A nanobody against a DUF2996 domain-containing protein

Target sequence: MADEKKPAPATDNKADAKPASAAAKKAKPPAVESKPLPEFMAQDCLPLLIQKLEEQGIAGLDLKFETRKIAVRGYQASPDCWQIVGQWEADAQTHQFNVYFFDGELQGQRGFSYSLGGVQPSTMESFRIDERRMSLNLLVSGVLQRLNSQKWLNRN

Starting nanobody sequence: DVQLVESGGGSVQAGGSLRLSCAASGRDIKLTFYAWFRQAPGKEREFVVAIDVGDGSTSYADSVKGRFTISVDNAKDTVYLQMNSLKPEDTAVYYCAAIALDEEYGIISSYWGLGTQVTVSS

Folding the sequences together gives this model.
């Protein structure tokens, strides 16, 4: 049996020629968490976030994944980092959360902040830094849990 | 920069069918995900169906499985929702959502349409 081609894990990322076309794929695709971070965000994470957060009663959730200055007070001199930014309007106030990927990788160091009414957040929270291996579901559930905690504090 | 426009809504009797469209327009962008949500008066917005543009995988809410079908025409940046065997409880404003990648800058953003009304009479 000839070697199978390797299209699933390989990306065509260099300026050089793309690898030869693959003839067949393996029975099980690679884990979604092994994708480059932007691809994982566009194809897996942001879709699941919008789905789960909208089901929780958030209307018109605006999500972005981009490099951006860290919003937390005291981080003005820090370099921009990859982050998820979620925003929505409720009760005439802007709600915002940020998930920071300080190393630009899913498995790297992560932080979280929340702000309300445009007030600059003052706390950089640890975001599931004790997990041995971050997964799509752990990331999304972490955001859900943290935002549910905020709803209880902001009830009035 | 991306605009989503829903069309195809209207009134139909129970058991009928409608086909919704959502056309994405704007600067050169890569759509990676489409979804339909709906909101009935006095209720929270709820998920209906989604499709991943890359691998074609779909996810349907239990309440619409077997009756609704999502499809995409990537050449037109348009997603469709075929709604069959409609019931009065399907009455809602239907919203299109999408996720787009700006490949040059690596920015990924979500977008929403303004919605289209679907009314199903008993």
């Amino acid at each position: 049996m000839a070697d199978e081609k390797k299209p699933a894990p390989a990306t065509d990322n260099k300026a050089d020629a793309k690898p030869a076309s693959a003839a067949a794929k393996k029975a099980k695709p690679p884990a979604v968490e092994s994708k480059p971070l932007p691809e994982f965000m566009a194809q897996d994470c942001l879709p699941l976030l919008i789905q789960k957060l909208e089901e929780q009663g958030i209307a018109g959730l605006d999500l972005k994944f981009e490099t951006r200055k860290i919003a937390v007070r005291g981080y003005q001199a820090s370099p921009d980092c990859w982050q998820i930014v979620g925003q929505w309007e409720a009760d005439a106030q802007t709600h915002q959360f940020n998930v920071y990927f300080f190393d630009g990788e899913l498995q790297g160091q992560r932080g979280f902040s929340y702000s309300l009414g445009g007030v600059q957040p003052s706390t950089m929270e640890s975001f599931r830094i004790d997990e041995r291996r971050m997964s799509l579901n752990l990331l999304v559930s972490g955001v859900l849990q943290r935002l549910n905690s905020q709803k209880w504090l902001n009830r009035n | 920069d991306v605009q989503l426009v829903e069309s195809g809504g209207g009134s139909v009797q129970a058991g009928g069918s409608l086909r919704l469209s959502c056309a994405a327009s704007g600067r050169d962008i890569k759509l990676t995900f489409y979804a339909w949500f709906r909101q009935a008066p006095g209720k929270e917005r709820e998920f209906v169906v989604a499709i991943d543009v890359g691998d074609g995988s779909t996810s349907y809410a239990d309440s619409v499985k077997g009756r609704f079908t999502i499809s995409v025409d990537n050449a037109k940046d348009t997603v469709y929702l075929q709604m069959n065997s409609l019931k009065p409880e399907d009455t809602a404003v239907y919203y299109c959502a999408a996720i787009a990648l700006d490949e040059e800058y690596g920015i990924i953003s979500s977008y929403w349409g303004l919605g289209t009304q679907v009314t199903v009479s008993s």

The site on this DUF2996 domain-containing protein pairs a helical surface, from Pro38 to Glu54, with a strand from Asp62 to Glu66 and the loop between them. The binder's CDR3 lies along that strand, with Ile108 and Ser110 making backbone hydrogen bonds to target Phe65 and Leu63. Binder Thr32 and Phe33 in CDR1, Ile99 in CDR3, and framework residues Phe37, Phe47 and Trp112 meet the helical surface.

All structures and changes in binding described here come from computation, not experiment. Numbering is sequential along each chain and follows no antibody scheme. Each round makes replacements in the reference, the best binder design so far, and is judged against it.

1. S109W, in CDR3, is predicted to be highly damaging. Binder Ser109 only grazes target Leu63 and Lys64, and with tryptophan there the complex cannot be modelled with confidence. The position lies between the residues that pair with the target strand, so a bulky ring may disturb that pairing. Serine stays.

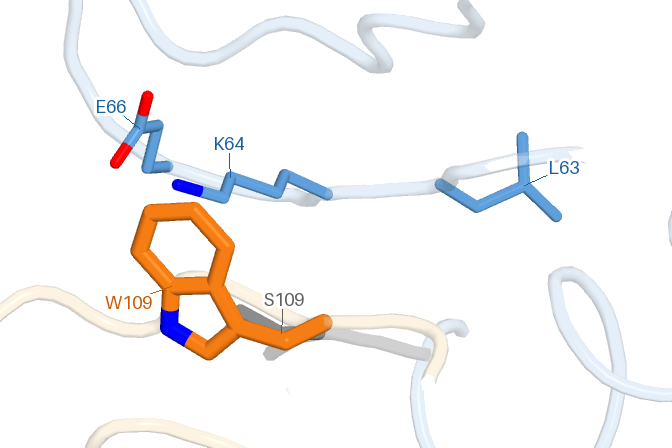
S109W is overlaid on the reference pose, with the old side chain gray, the new one orange, and target Leu63, Lys64 and Glu66 blue. Here and below, any dashes link polar atoms that lie close in one sampled model; the text counts only contacts that most of the models share.

2. G106D, also in CDR3, is computed to be very unfavorable. The glycine makes only glancing contact with target Phe65 and Trp82, and the variant has no reliable pose. A short, negatively charged side chain may be hard to accommodate near these aromatic rings, though no new contacts are available to check the idea. The replacement is dropped.

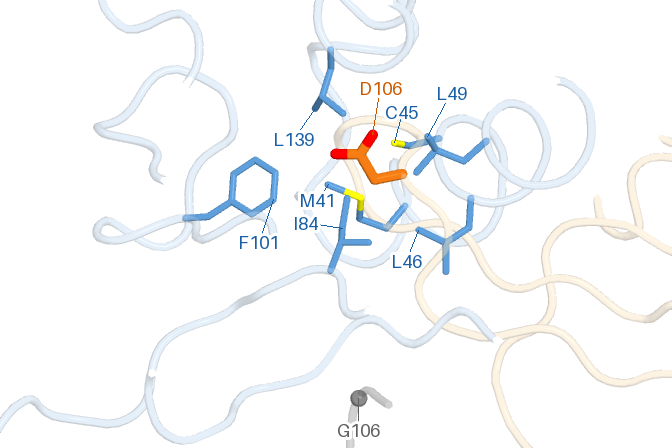
G106D is overlaid on the reference pose, with target residues including Met41, Cys45 and Leu46.

3. The I108W/S109M variant is expected to be a much weaker binder. Binder Ile108 nestles among target Pro38, Ala42, Leu46 and Phe65, bridging helix and strand, while Ser109 hardly engages. The variant cannot be placed confidently. Tryptophan plausibly overfills the space at 108, but its effect cannot be separated from the methionine's, and neither is kept.

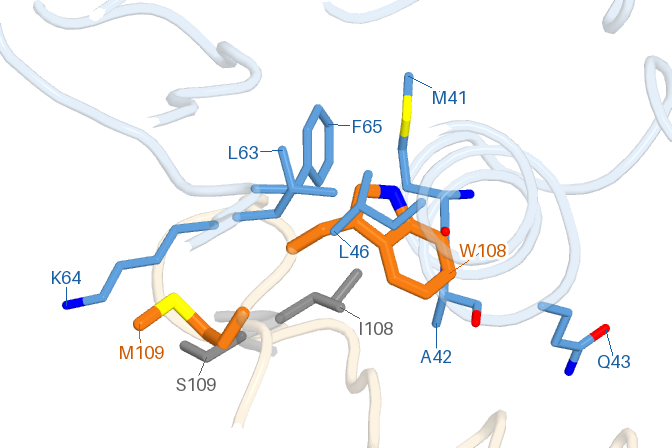
I108W/S109M is overlaid on the reference pose near target Ala42, Leu46, Lys64 and Phe65.

4. S109R/S110F is predicted to be severely damaging. Besides pairing through its backbone, binder Ser110 uses its hydroxyl to hydrogen-bond to the backbone of target Leu61 and Leu63. Phenylalanine trades that hydroxyl for a large ring, while arginine adds length and charge next door. No dependable pose emerges, and either replacement could be responsible. The reference is unchanged.

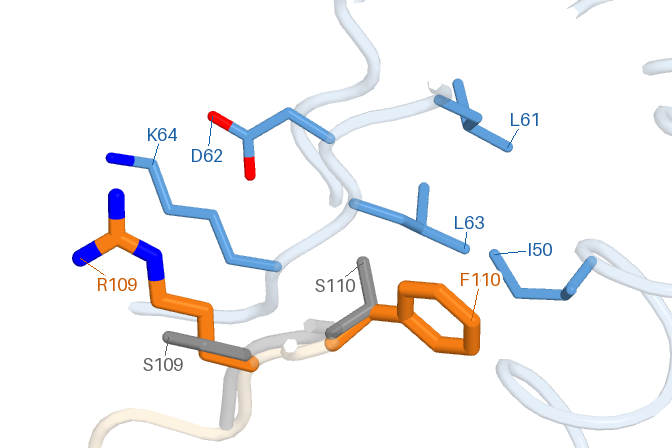
S109R/S110F is shown with target Ile50 and Leu61 through Lys64.

5. I108R is computed to be strongly unfavorable. It puts a long, charged side chain where binder Ile108 rests against nonpolar target Pro38, Ala42, Leu46 and Phe65, and the model finds no convincing pose. Burying a charge without a partner is costly, which probably adds to the problem of size. Isoleucine remains.

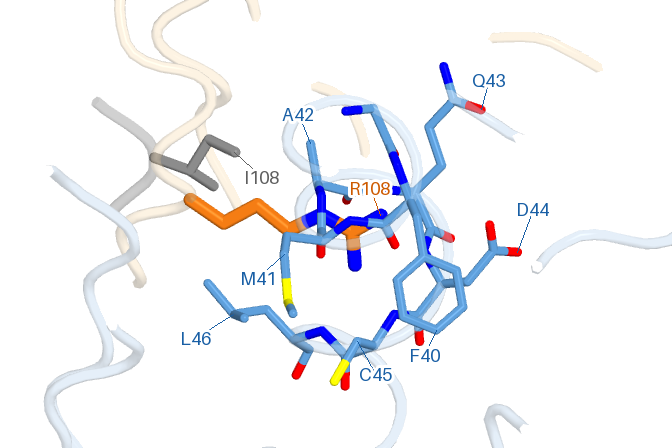
I108R is overlaid on the reference pose beside target Glu39 through Leu46.

6. With I99V/I107P, both in CDR3, the nanobody is expected to be a weaker binder. Val99 keeps the contacts with target Leu46 and Pro47 and adds Ala42, whereas Pro107 only brushes target Phe65 and Glu66, giving up isoleucine's packing against Glu66. Elsewhere, binder Thr32 gains target Gln43 and binder Ser110 gains target Ile50. Lost packing or proline's rigid backbone may outweigh these gains, but neither replacement is tested alone. Both are discarded.

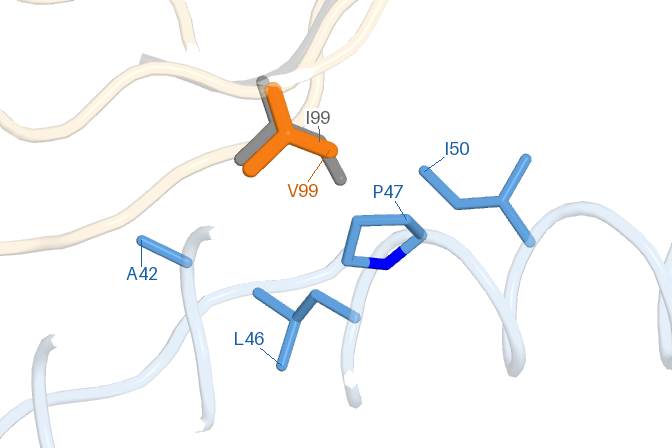
I99V is shown with target Ala42, Leu46, Pro47 and Ile50.

7. S110I is predicted to be very damaging. Binder Ile110 keeps the backbone pairing and packing with target Leu63 and reaches Ile50, but loses serine's side-chain hydrogen bonds to the backbone of Leu61 and Leu63. Isoleucine branches right beside its own backbone, and this shape may fit too poorly to repay the loss. The starting design is still the reference.

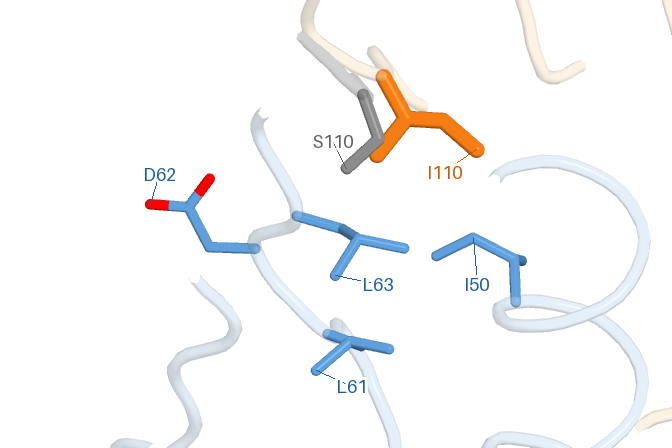
S110I is shown with target Ile50, Leu61, Asp62 and Leu63.

8. D52H/S110E is computed to be highly unfavorable. Binder Asp52, in CDR2, scarcely reaches target Gln43, while Ser110 sits close against the target strand. The variant yields no trustworthy pose. Glutamate would bring a negative charge near backbone carbonyls and nonpolar side chains, a likely mismatch, although the histidine may contribute too. Neither is retained.

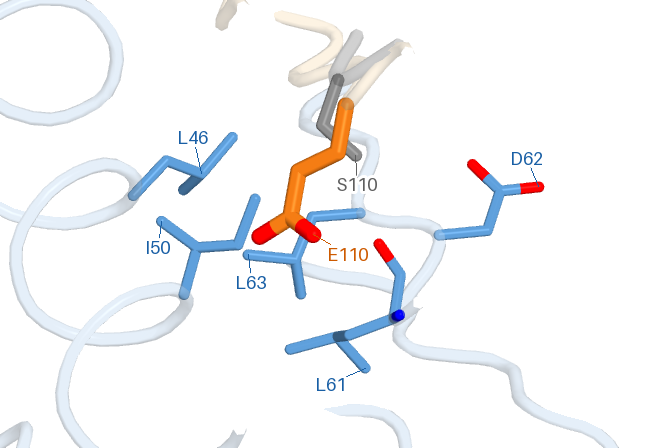
S110E is overlaid on the reference pose near target Leu46, Ile50, Leu61 and Leu63.

9. Y105T/S110L is predicted to be advantageous. Binder position 105, in CDR3, has no persistent target contact as either tyrosine or threonine. Leu110 gives up the hydroxyl's hydrogen bonds, keeps the backbone pairing with target Leu63, and packs against Ile50, Leu61 and Leu63. Leucine branches farther out than isoleucine and may fit this hydrophobic patch better, though an indirect effect of Thr105 cannot be excluded. Both replacements enter the reference.

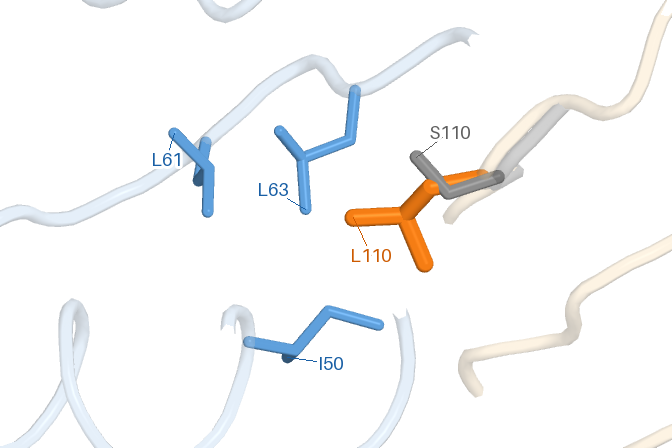
S110L is shown with the two binders superimposed beside target Ile50, Leu61 and Leu63.

10. S109P is expected to give a far weaker binder. Binder Ser109 touches target Leu63 and Lys64 only lightly, yet proline leaves the complex without a credible pose. Proline removes an amide hydrogen and restricts backbone angles, so it may distort the segment that pairs with the target strand. The round 9 design remains the reference.

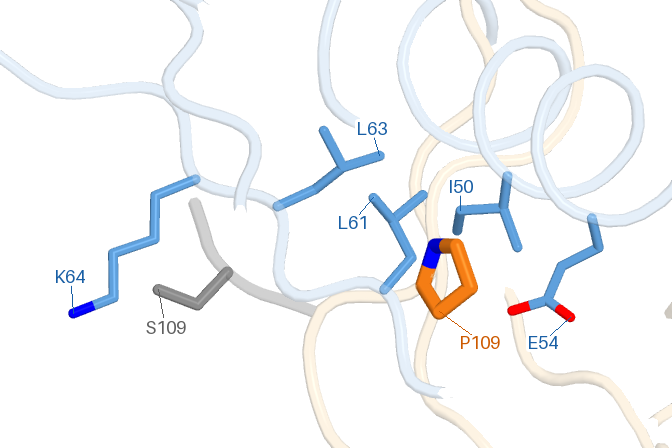
S109P is overlaid on the reference pose, with target residues including Leu61, Leu63 and Lys64.

11. S57G/I99A is computed to be very unfavorable. Binder Ser57, in CDR2, has no lasting contact, but Ile99 lies against target Leu46, Pro47 and Ile50 in this reference. The variant cannot be positioned reliably. Alanine is probably too short to cover that helical surface, though glycine could also loosen CDR2. The pair is dropped.

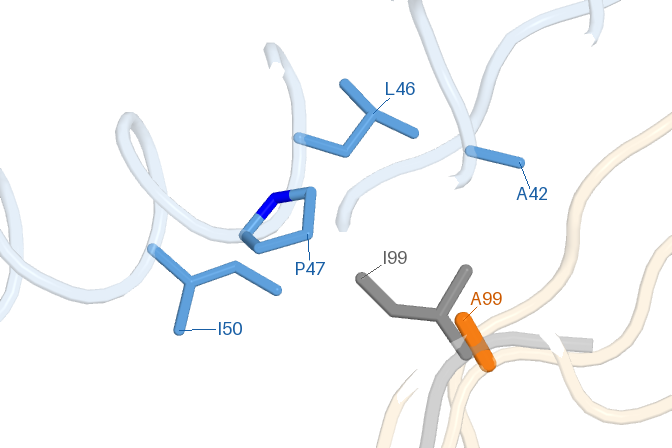
I99A is shown with target Ala42, Leu46, Pro47 and Ile50.

12. G106R is predicted to be tolerated, with binding about unchanged. Like glycine, Arg106 only skims target Phe65 and Trp82. Binder Ile107 gains packing against target Lys64, and binder Trp112 against target Ile50, while binder Thr32 loses its hydrogen bond to the backbone of target Ala42. Since a large residue is accepted here, aspartate's problem in round 2 seems to be its charge or shape. The reference keeps glycine.

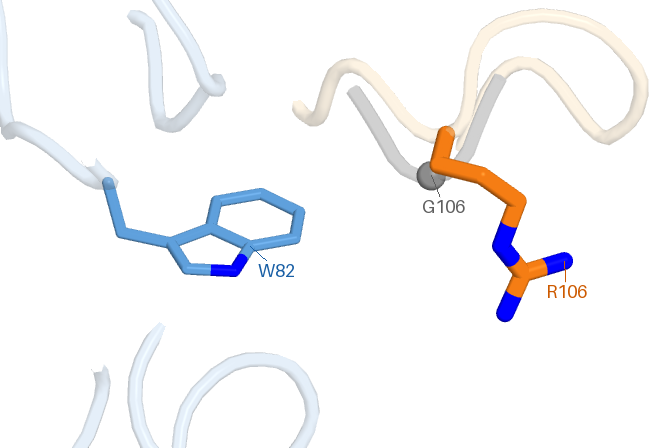
G106R is shown beside target Trp82.

13. S57V/S109A is computed to be essentially neutral. Binder position 57 still makes no steady contact, and Ala109 grazes target Leu63 and Lys64 just as serine does. This suggests that the hydroxyl at 109 is dispensable and another small residue can serve. Neither replacement is carried forward.

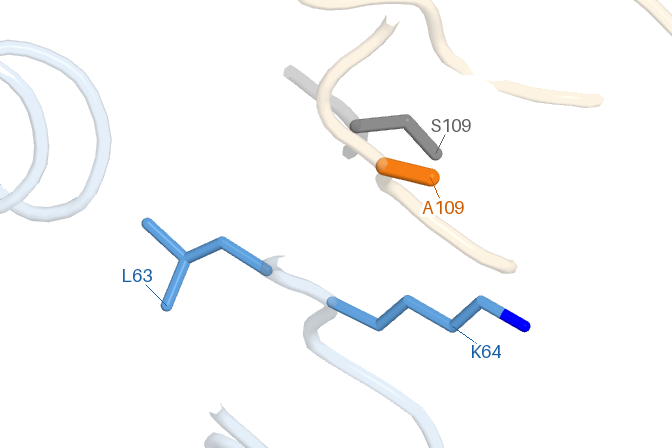
S109A is shown with target Leu63 and Lys64.

14. The S109K/L110W variant is expected to be a much weaker binder. Binder Leu110 fits against target Ile50, Leu61 and Leu63, whereas the variant has no well-defined pose. Tryptophan may be too large for that patch, and lysine at 109 would add positive charge near target Lys64. The two effects cannot be told apart, and the reference stands.

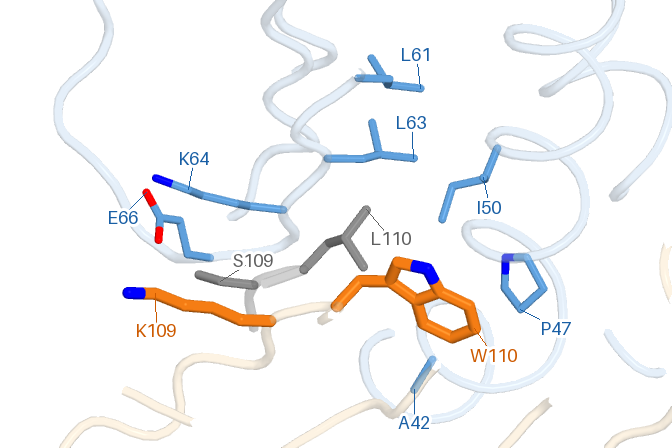
S109K/L110W is shown with target residues including Ile50, Leu61, Leu63 and Lys64.

15. A50V/S59F, in CDR2, is predicted to be severely damaging. Binder Ala50 and Ser59 both lightly touch target Gln51, but neither larger successor holds a steady contact. The pose shifts, bringing binder Phe33 against target Gln43 and binder Glu44 against target Gly57. The added bulk may push the nanobody into a poorer orientation, although the contacts alone do not explain so large a loss. Both replacements are set aside.

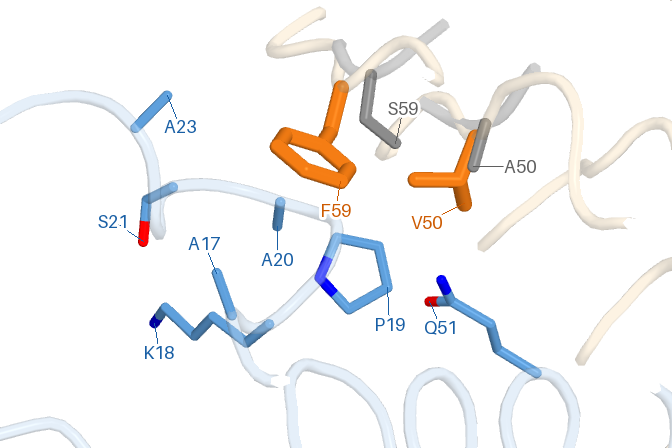
A50V/S59F is shown with target Gln51, Ala17 through Ser21, and Ala23.

16. I108V is computed to be favorable. In the reference, binder Ile108 contacts target Pro38, Ala42 and Phe65. Val108 keeps these and the backbone hydrogen bond with Phe65, and adds Met41 and Leu46. Binder Thr32, Ile99 and Leu101 also gain packing against target Gln43, Ala42 and Pro38, respectively. Trimming one carbon appears to let the loop settle closer to the helical surface. This variant becomes the reference.

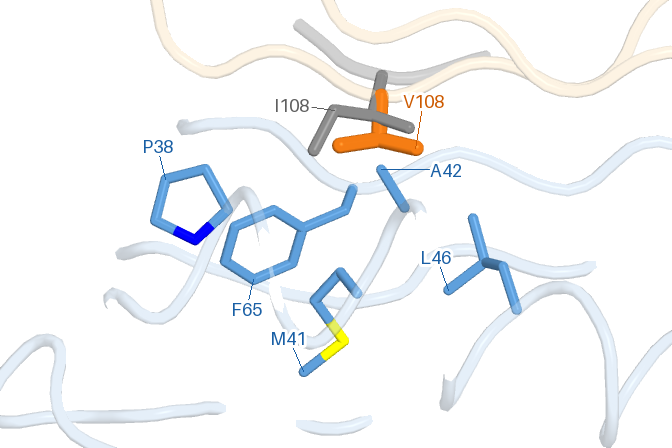
I108V is shown with target Pro38, Met41, Ala42, Leu46 and Phe65.

The best design overall carries Y105T/I108V/S110L and is expected to be a much stronger binder than the starting nanobody, with a confidently modelled interface.

Final nanobody sequence: DVQLVESGGGSVQAGGSLRLSCAASGRDIKLTFYAWFRQAPGKEREFVVAIDVGDGSTSYADSVKGRFTISVDNAKDTVYLQMNSLKPEDTAVYYCAAIALDEETGIVSLYWGLGTQVTVSS

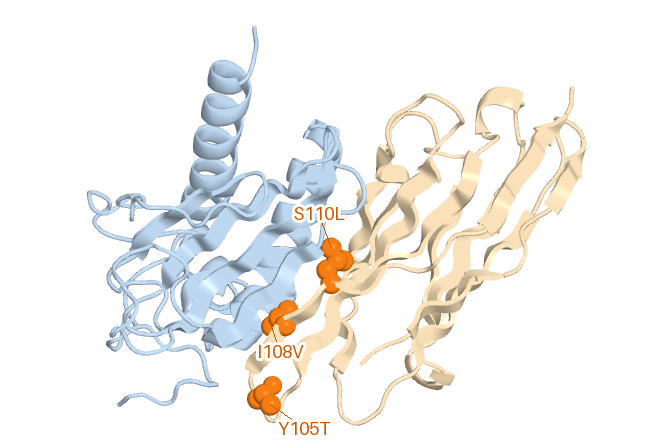
The whole final complex is shown with the target pale blue, the binder pale orange, and side chains that differ from the start as orange spheres.

Against this target, the predictions favor a CDR3 that pairs with the exposed strand while fitting modest aliphatic side chains between strand and helix. Binder positions 108 and 110 do both jobs, with backbone hydrogen bonds to target Phe65 and Leu63. Valine is preferred over isoleucine at 108. At 110, leucine, tested together with Thr105, is the favored way to reach target Ile50, while isoleucine fares much worse than serine, so hydrophobicity alone seems insufficient.

Binder Ile99 and Leu101 extend the nonpolar cover over the helical surface, and neither variant that shortens position 99 is favored. Around this core, binder Thr32 and Trp112 hydrogen-bond to the backbone of target Ala42 and Leu61, binder Phe33, Phe37 and Phe47 rest on the helical surface, and binder Ile107 lies against target Lys64 and Glu66. None of these surrounding residues is tested on its own.

The predictions also favor a small serine or alanine at binder position 109. They argue against arginine at 108, aspartate at 106 and proline at 109. With less certainty, because the replacements come in pairs, they disfavor aromatic rings at 108 or 110, glutamate at 110, proline at 107 and added bulk at CDR2 positions 50 and 59.